# Reading a Minibinder Interface on an Autotransporter Target

The target is an autotransporter from Solirubrobacterales, and the sequence shown may be only one domain of it. The binder is a 76-residue minibinder built from four helices. All structures and outcomes here were computed, not measured, so whether any of these designs binds in reality is unknown.

Target sequence: MATSSATATGRDRPVKEHVDLVLVKKSGMTKFEHKGRATGTVAGTVRSRITLTHSVVLKGTVTITTAAGAVRMTVDGRARSLGLRTKFTGKATIAGGTGRYAKATGVGRFTGVVNRDTWHATIDATGTYRY

Starting binder sequence: MPYTMEEIRALAARIEAIMPGNRDARLEIFRRDPRLKELTRAFLASPDPNDPEQREAAEVLEVALEIVEENERARQ

This is the structural model for those sequences.
Amino acid sequence: MATSSATATGRDRPVKEHVDLVLVKKSGMTKFEHKGRATGTVAGTVRSRITLTHSVVLKGTVTITTAAGAVRMTVDGRARSLGLRTKFTGKATIAGGTGRYAKATGVGRFTGVVNRDTWHATIDATGTYRY
Amino acid sequence: MPYTMEEIRALAARIEAIMPGNRDARLEIFRRDPRLKELTRAFLASPDPNDPEQREAAEVLEVALEIVEENERARQ
């Protein structure tokens, strides 16, 4: 089995993203689907599905779709503040992709703010990736 | 101000049923019954953190109260 392109063909590159998200679907206080737009290193449309445990621990998936392919990520995070505008921080890990990003790997950290009235979110993330 | 948990539970349920982002519906609840702002403040002064129902109600009501107070400041 050939592994060279997945493990050795490129070097880690910096990534910087800004993402704006609006709520698409909410099931109680635990399940959320968002859509939005990413700008920065990988620019495109975004879809996410998030499970929020006790309003504090978030886990889920995020996909950025571009003309050249899609990047799918898993995210893990935690609330760092309370109130109407709640700050979250966490980690994002590339879990797969399509097209240009079919063999992508990477990891990053994010900080976001969620408005707990509208559930809109803004997120800034940095990290490294290969593709 | 005295309150019962039945009142707090009912208020939190009404607020949670409102569609996200519908500020006018949230504000209208408190406009129609001015006692509810003080009732909410009394509850939020010391909710029981070991009772999941009270913890959830406190989260919902804290956000609603912040919206009401933000609106009041904006109208000055």

The binder sits on a patch of target strands (L23, K26, V56, R85, W119) and the loops beside them (G28 and M29, H54 and S55, L82 to L84, R116 to T118). In the starting model, binder E16 on helix 1 forms a salt bridge with target K26. In the loop that follows, P20 rests against L23 and T118, and the backbone of G21 hydrogen-bonds to D117. R26 on helix 2 forms a salt bridge with D117.

Helix 4 supplies the rest. E59 hydrogen-bonds to S55, V63 lies against L84 and R116, E66 hydrogen-bonds to the backbone of L84, I67 covers L84 and D117, and E70 forms a salt bridge with R85.

Each candidate below changes the running best, meaning the best design so far.

## 1. P20Y with E66H

P20, in the loop after helix 1, packs against target L23 and T118. E66, on helix 4, packs on L84 and hydrogen-bonds to its backbone. In what direction, if any, would P20Y and E66H together move predicted binding to the target?

Downward, and by a wide margin. The model finds no placement of this variant that it trusts, so there are no new contacts to read. A bulky aromatic replaces a compact proline, and glutamate's negative charge is lost; either could be to blame, and the pair cannot be separated here. The starting design remains the running best.

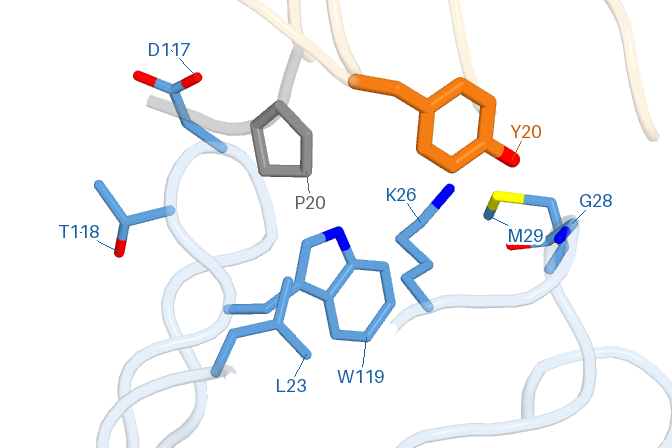
Close-up of P20Y laid onto the earlier design's pose, with the old side chain in gray, the new one in orange and target residues including L23 and T118 in blue. Here and below, any dashes link polar atoms that lie close in one sampled model; a bond that most other predictions lack is treated as absent in the text.

## 2. N22R with I67V

N22, in the same loop, only grazes target D117. I67, on helix 4, packs on L84 and D117. I'm tempted to drop N22R and I67V from the panel. Would that mean missing a better predicted binder?

No, drop them; predicted binding declines. Again the model settles on no reliable pose. Valine is smaller than isoleucine and offers less greasy surface to L84, which may matter, but N22R changed at the same time and may share the blame. The running best is unchanged.

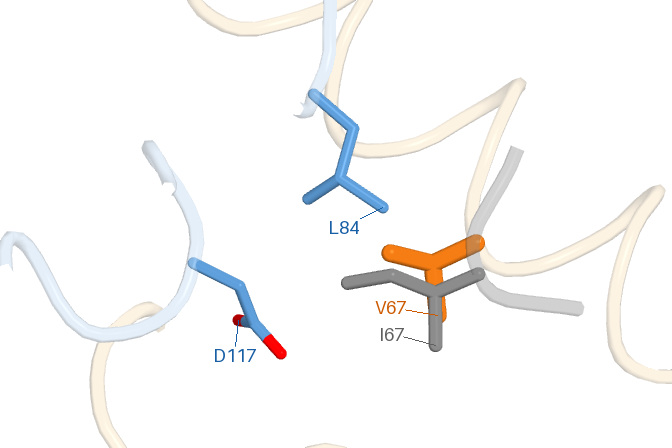
Close-up of I67V, with target residues L84 and D117.

## 3. E66Y

E66 packs on target L84 and hydrogen-bonds to that residue's backbone. This time it changes alone. Does the E66Y variant show enhanced predicted affinity over the running best?

No, diminished. The interface is no longer placed with confidence. With a single substitution, the decline belongs to this position: a large, uncharged aromatic seems a poor stand-in for a slimmer, charged glutamate beside L84. The running best keeps E66.

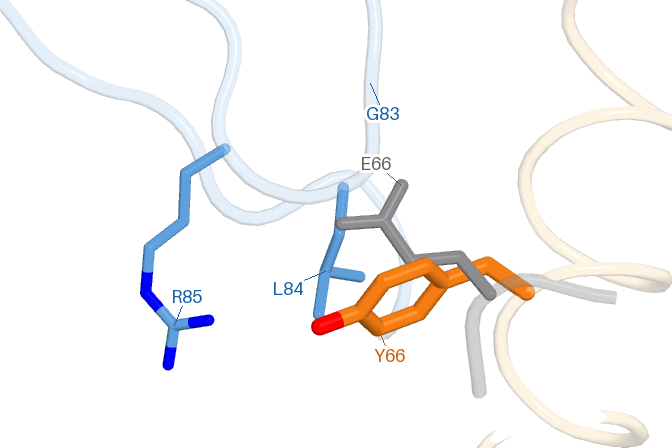
Close-up of E66Y, with target residues G83, L84 and R85.

## 4. E16Q with R26P and E56Q

E16, on helix 1, forms a salt bridge with target K26. R26, on helix 2, forms one with D117. E56, on helix 4, makes only slight contact with M29. In what direction, if any, would E16Q, R26P and E56Q move predicted binding?

Downward, a long way. No dependable pose emerges. Glutamine is neutral and proline has no charged group, so neither salt bridge could form as before, a likely reason for the drop. How much each substitution contributes stays open, and the running best stands.

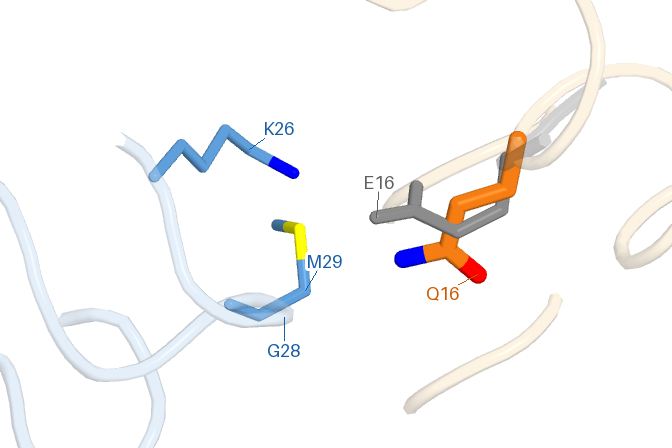
Close-up of E16Q laid onto the earlier design's pose, with target residues K26, G28 and M29.

## 5. R26K

R26 forms a salt bridge with target D117. Lysine is also positively charged, but its end group is smaller. I'm tempted to drop R26K from the panel. Would that mean missing a better predicted binder?

Yes, keep it; it is predicted to bind better. K26 of the binder retains the salt bridge with D117, and E59 now also packs on S55. Keeping the positive charge opposite D117 fits the result, though the contacts do not fully explain why lysine should beat arginine. R26K is carried forward in the new running best.

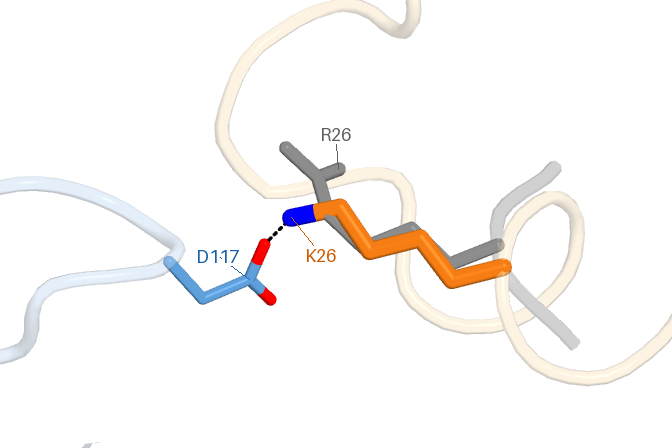
Close-up of R26K, with target residue D117.

## 6. A12M

A12, on helix 1, has no steady contact with the target. Methionine is longer and greasier. Does the A12M variant show enhanced predicted affinity over the running best?

No, diminished. M12 finds no steady target contact either. Elsewhere, E62 loses its packing on G83 and I67 loses its packing on L84. The larger side chain may disturb the binder indirectly, but the contacts do not show how. A12 stays in the running best.

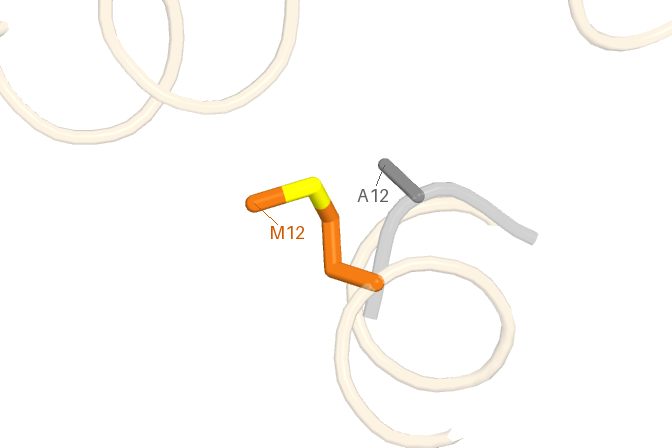
Close-up of A12M, with no target residue close enough to be drawn.

## 7. G21F with R55M and E62N

G21 pairs with target D117, backbone to backbone. On helix 4, R55 lightly touches H54 and E62 packs on G83. In what direction, if any, would G21F, R55M and E62N move predicted binding?

Downward, and steeply. The model offers no pose worth trusting. Glycine has no side chain, so a bulky phenylalanine where the backbones meet is a plausible source of trouble, but the other two substitutions could contribute. The running best does not change.

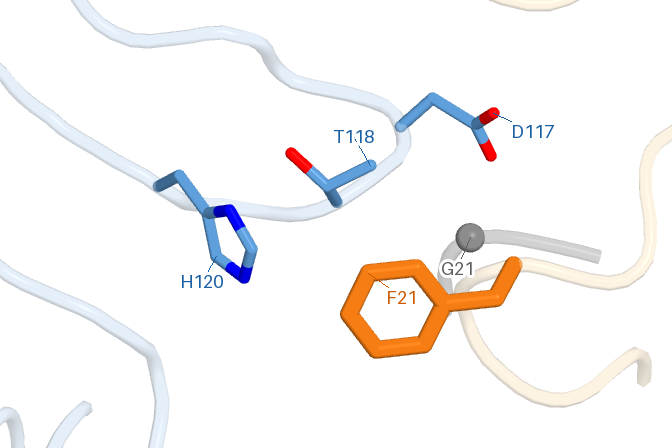
Close-up of G21F, with target residues D117, T118 and H120.

## 8. G21N with E62I and I67L

G21 again supplies its backbone hydrogen bond with target D117, E62 packs on G83, and I67 packs on L84 and D117. I'm tempted to drop G21N, E62I and I67L from the panel. Would that mean missing a better predicted binder?

No, drop them; predicted binding falls sharply. The pose is lost to confidence. Asparagine is much smaller than phenylalanine, but it still adds a side chain where glycine had none, which may be unwelcome. I67L is a mild change of shape, and the three effects cannot be told apart. The running best holds.

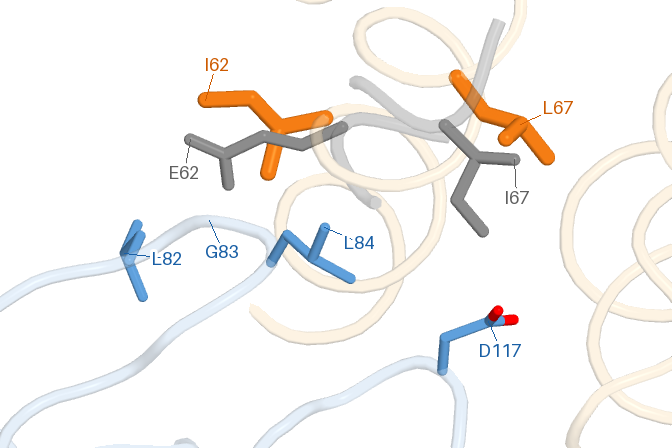
Close-up of E62I and I67L, with target residues L82, G83, L84 and D117.

## 9. E59Q

E59, on helix 4, hydrogen-bonds to target S55 and packs on it. Glutamine has nearly the same size but no charge. Does the E59Q variant show enhanced predicted affinity over the running best?

Yes, enhanced. Q59 still packs on S55, yet the hydrogen bond is no longer seen, so the contacts do not account for the gain. What can be said is that a neutral side chain seems to suit this spot better than a charged one. E59Q joins R26K in the running best.

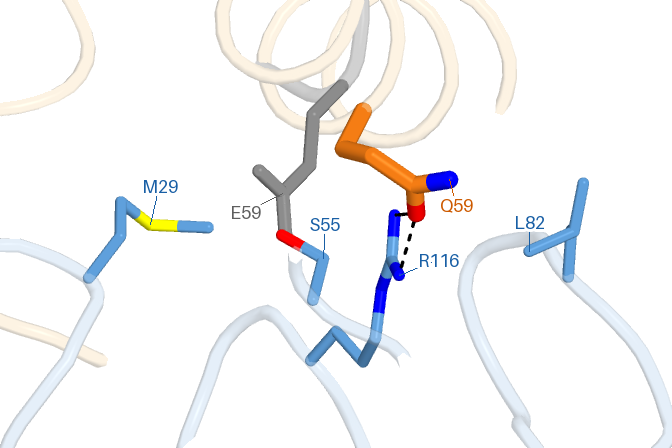
Close-up of E59Q, with target residues M29, S55, L82 and R116.

## 10. K26F with E56N and A64V

The binder's K26 forms the salt bridge with target D117, E56 packs on M29, and A64, on helix 4, has no steady target contact. In what direction, if any, would K26F, E56N and A64V move predicted binding?

Downward, by a large amount, with no trustworthy pose. Phenylalanine carries no charge to answer D117, so losing that salt bridge is a reasonable suspect, though not an isolated one. K26 remains in the running best, as do E56 and A64.

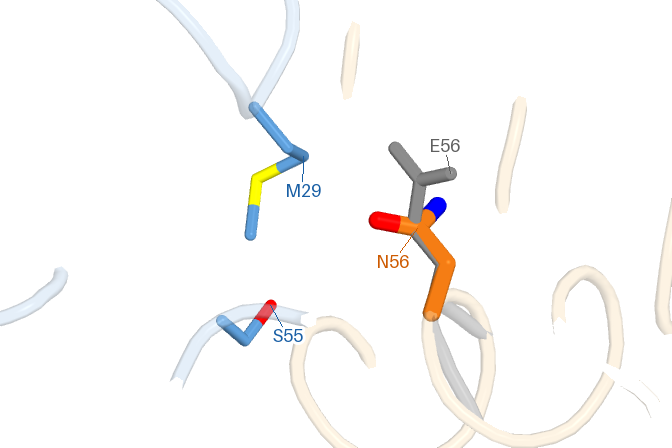
Close-up of E56N laid onto the earlier design's pose, with target residues M29 and S55.

## 11. E16R with R55I and V63L

E16 forms a salt bridge with target K26 and packs on M29. R55 hydrogen-bonds to H54. V63 packs on L84 and R116. I'm tempted to drop E16R, R55I and V63L from the panel. Would that mean missing a better predicted binder?

No, drop them; predicted binding declines severely, and the model cannot place the variant reliably. E16R sets a positive charge facing K26, itself positive, so repulsion probably hurts. The other two substitutions may add to the damage. The running best is untouched.

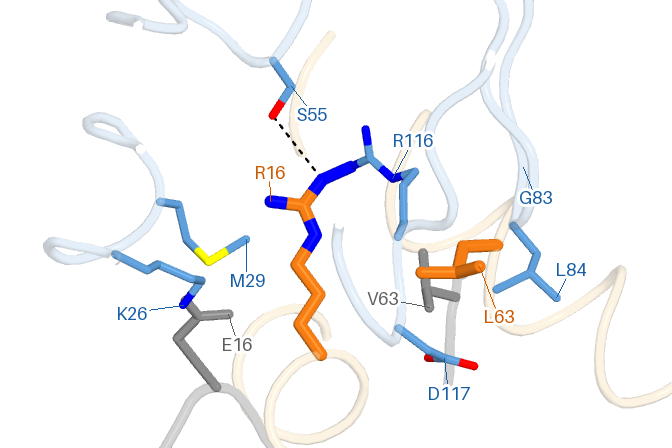
Close-up of V63L and E16R, with target residues including K26, M29, L84 and R116.

## 12. M19E with T40V and E62H

M19, in the loop after helix 1, and T40, on helix 3, have no steady target contact. E62, on helix 4, only brushes L82 and G83. Does the variant with M19E, T40V and E62H show enhanced predicted affinity over the running best?

Yes, enhanced. H62 now packs on L82, while E19 and V40 still have no steady target contact. Histidine's ring may suit greasy L82 better than a charged glutamate does, but the gain belongs to the trio, not provably to H62. All three substitutions are carried forward.

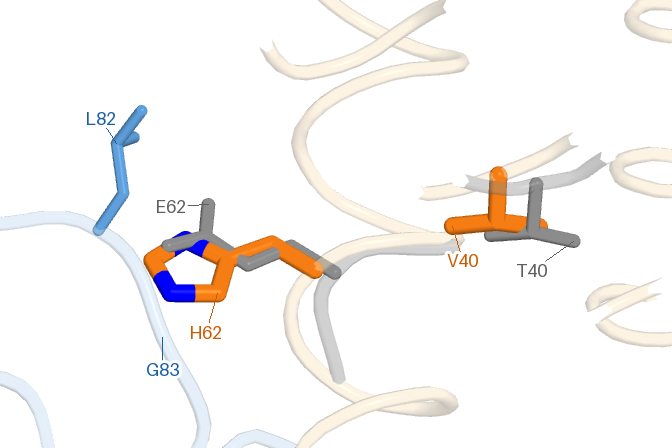
Close-up of E62H and T40V, with target residues L82 and G83.

## 13. E16D with G21K and I67W

E16 forms a salt bridge with target K26 and packs on M29. G21 makes backbone hydrogen bonds to D117, and I67 packs on L84 and D117. In what direction, if any, would E16D, G21K and I67W move predicted binding?

Downward, and far. No confident arrangement survives. Aspartate keeps the negative charge but is shorter, lysine puts a long side chain where glycine had none, and tryptophan is much larger than isoleucine. Size is therefore a likely theme, with no single culprit. The running best stays.

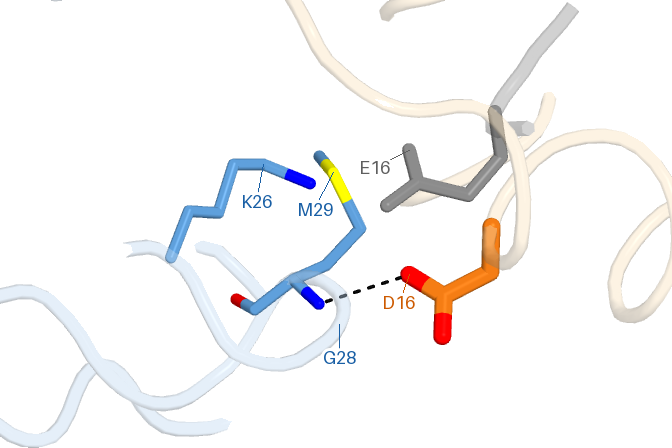
Close-up of E16D, with target residues K26, G28 and M29.

## 14. G21N with V63E

G21 makes its backbone hydrogen bonds to target D117, and V63 packs on L84 and R116. I'm tempted to drop G21N and V63E from the panel. Would that mean missing a better predicted binder?

No, drop them; predicted binding drops heavily, and the pose cannot be relied on. V63E swaps a greasy side chain for a charged one next to L84, a probable mismatch, while G21N again adds a side chain at the glycine. The two remain entangled, and the running best is kept.

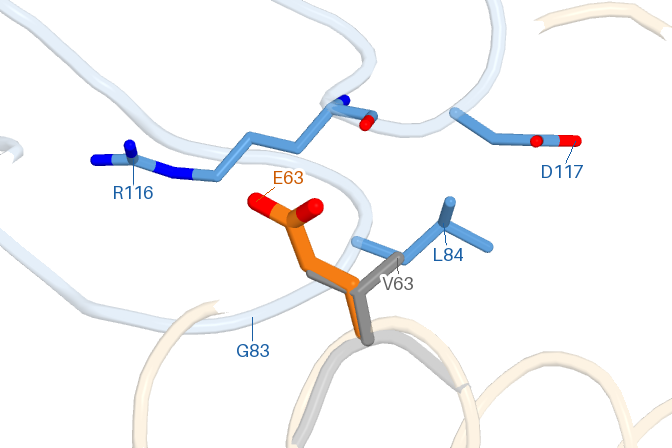
Close-up of V63E laid onto the earlier design's pose, with target residues G83, L84, R116 and D117.

## 15. R32A with P49L

R32, on helix 2, and P49, in the loop before helix 4, have no steady target contact. Does the variant with R32A and P49L show enhanced predicted affinity over the running best?

Yes, enhanced. A32 still has no steady contact, and L49 just reaches L82. More changes elsewhere: P52 now packs on H54, and Q59 hydrogen-bonds to S55 and R116. In exchange, G21 loses one of its backbone hydrogen bonds to D117, R55 its hydrogen bond to H54, and Q59 its packing on M29. The better contacts at Q59 may help, but how the two substitutions bring them about is unclear. Both are carried forward.

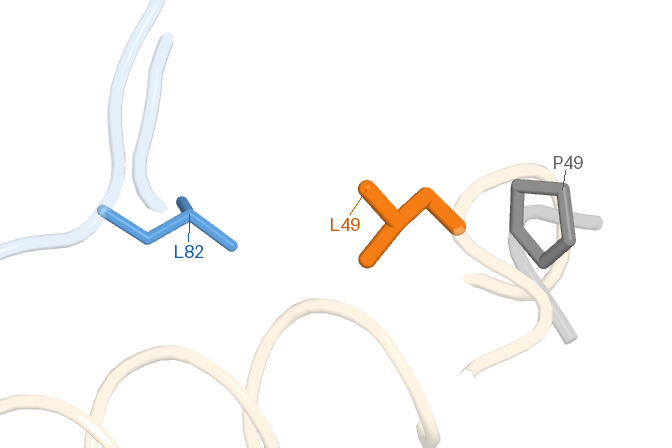
Close-up of P49L, with target residue L82.

## 16. Q59E

Q59 now hydrogen-bonds to target S55 and R116 and packs on S55, L82 and R116. Q59E restores the original glutamate, whose negative charge could pair with R116. In what direction, if any, would it move predicted binding?

Downward, by a wide margin. E59 does form a salt bridge with R116, keeps its hydrogen bond to S55 and packs on M29, S55 and R116. It loses the packing on L82, and P52 loses its packing on H54. The lost packing may outweigh the new salt bridge, though the contacts alone do not settle it. Q59 stays.

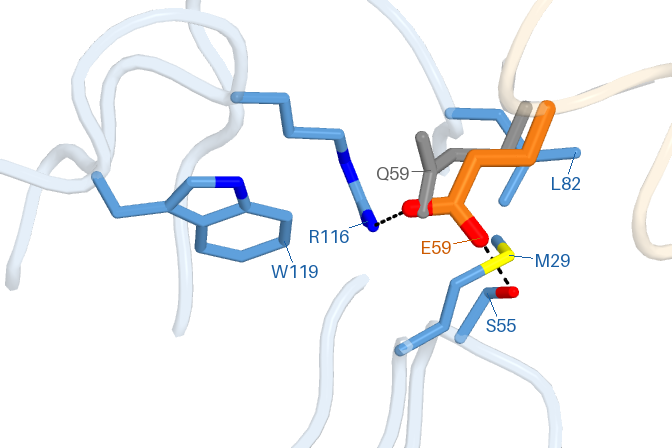
Close-up of Q59E, with target residues M29, S55, L82, R116 and W119.

## What this target wants from a binder

The overall best is the running best that emerged from candidate 15. It carries R26K, E59Q, M19E, T40V, E62H, R32A and P49L, and is predicted to bind far better than the starting design.

Final binder sequence: MPYTMEEIRALAARIEAIEPGNRDAKLEIFRADPRLKELVRAFLASPDLNDPEQREAAQVLHVALEIVEENERARQ

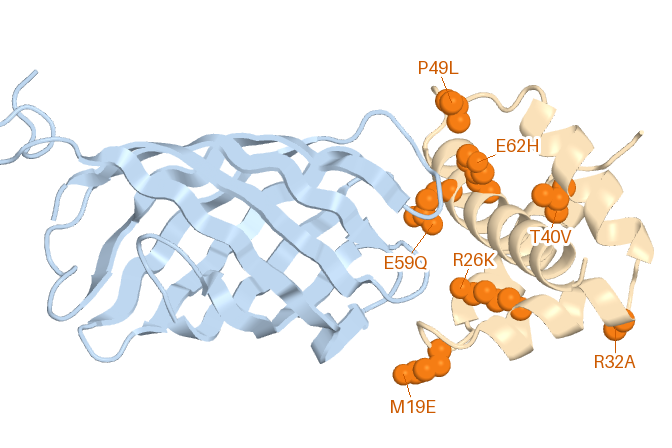
The whole final complex, with the target in pale blue, the binder in pale orange and the side chains that differ from the start as orange spheres.

The predictions favor matching charge at the edges of the site. Binder position 26 wants a positive side chain facing target D117, and lysine is predicted to do better than arginine there; proline and phenylalanine appear only in groups that fall far behind. Position 16 seems to want glutamate facing target K26. Glutamine, arginine and aspartate all come with large predicted losses, though always alongside other substitutions. E70, in a salt bridge with R85, was never varied, so its importance is only suggested by the model.

Position 21 looks best left as glycine, its backbone bonded to D117. Phenylalanine, asparagine and lysine all sit in failing groups, which argues against adding a side chain without proving it. P20, packed on L23 and T118, has only one combined test behind it.

Along helix 4, the middle of the site favors modest, greasy side chains against L84: V63 and I67. Larger, smaller or charged replacements all accompany losses, but none was tested alone. E66 has firmer support, since tyrosine by itself is predicted to weaken binding. Position 59 has the clearest lesson: neutral glutamine is favored over glutamate in both directions of the swap, even though glutamate can form a salt bridge with R116. An extra charged contact is no guarantee of a better design.

Histidine at position 62 arrived with a gain, packed near L82 and G83, but shares the credit with two other substitutions. Residues away from the interface matter too: A12M alone is predicted to hurt, while R32A and P49L together are predicted to help. The predictions favor keeping the charge pairs, the bare glycine and the compact greasy patch, and avoiding bulk or misplaced charge around them.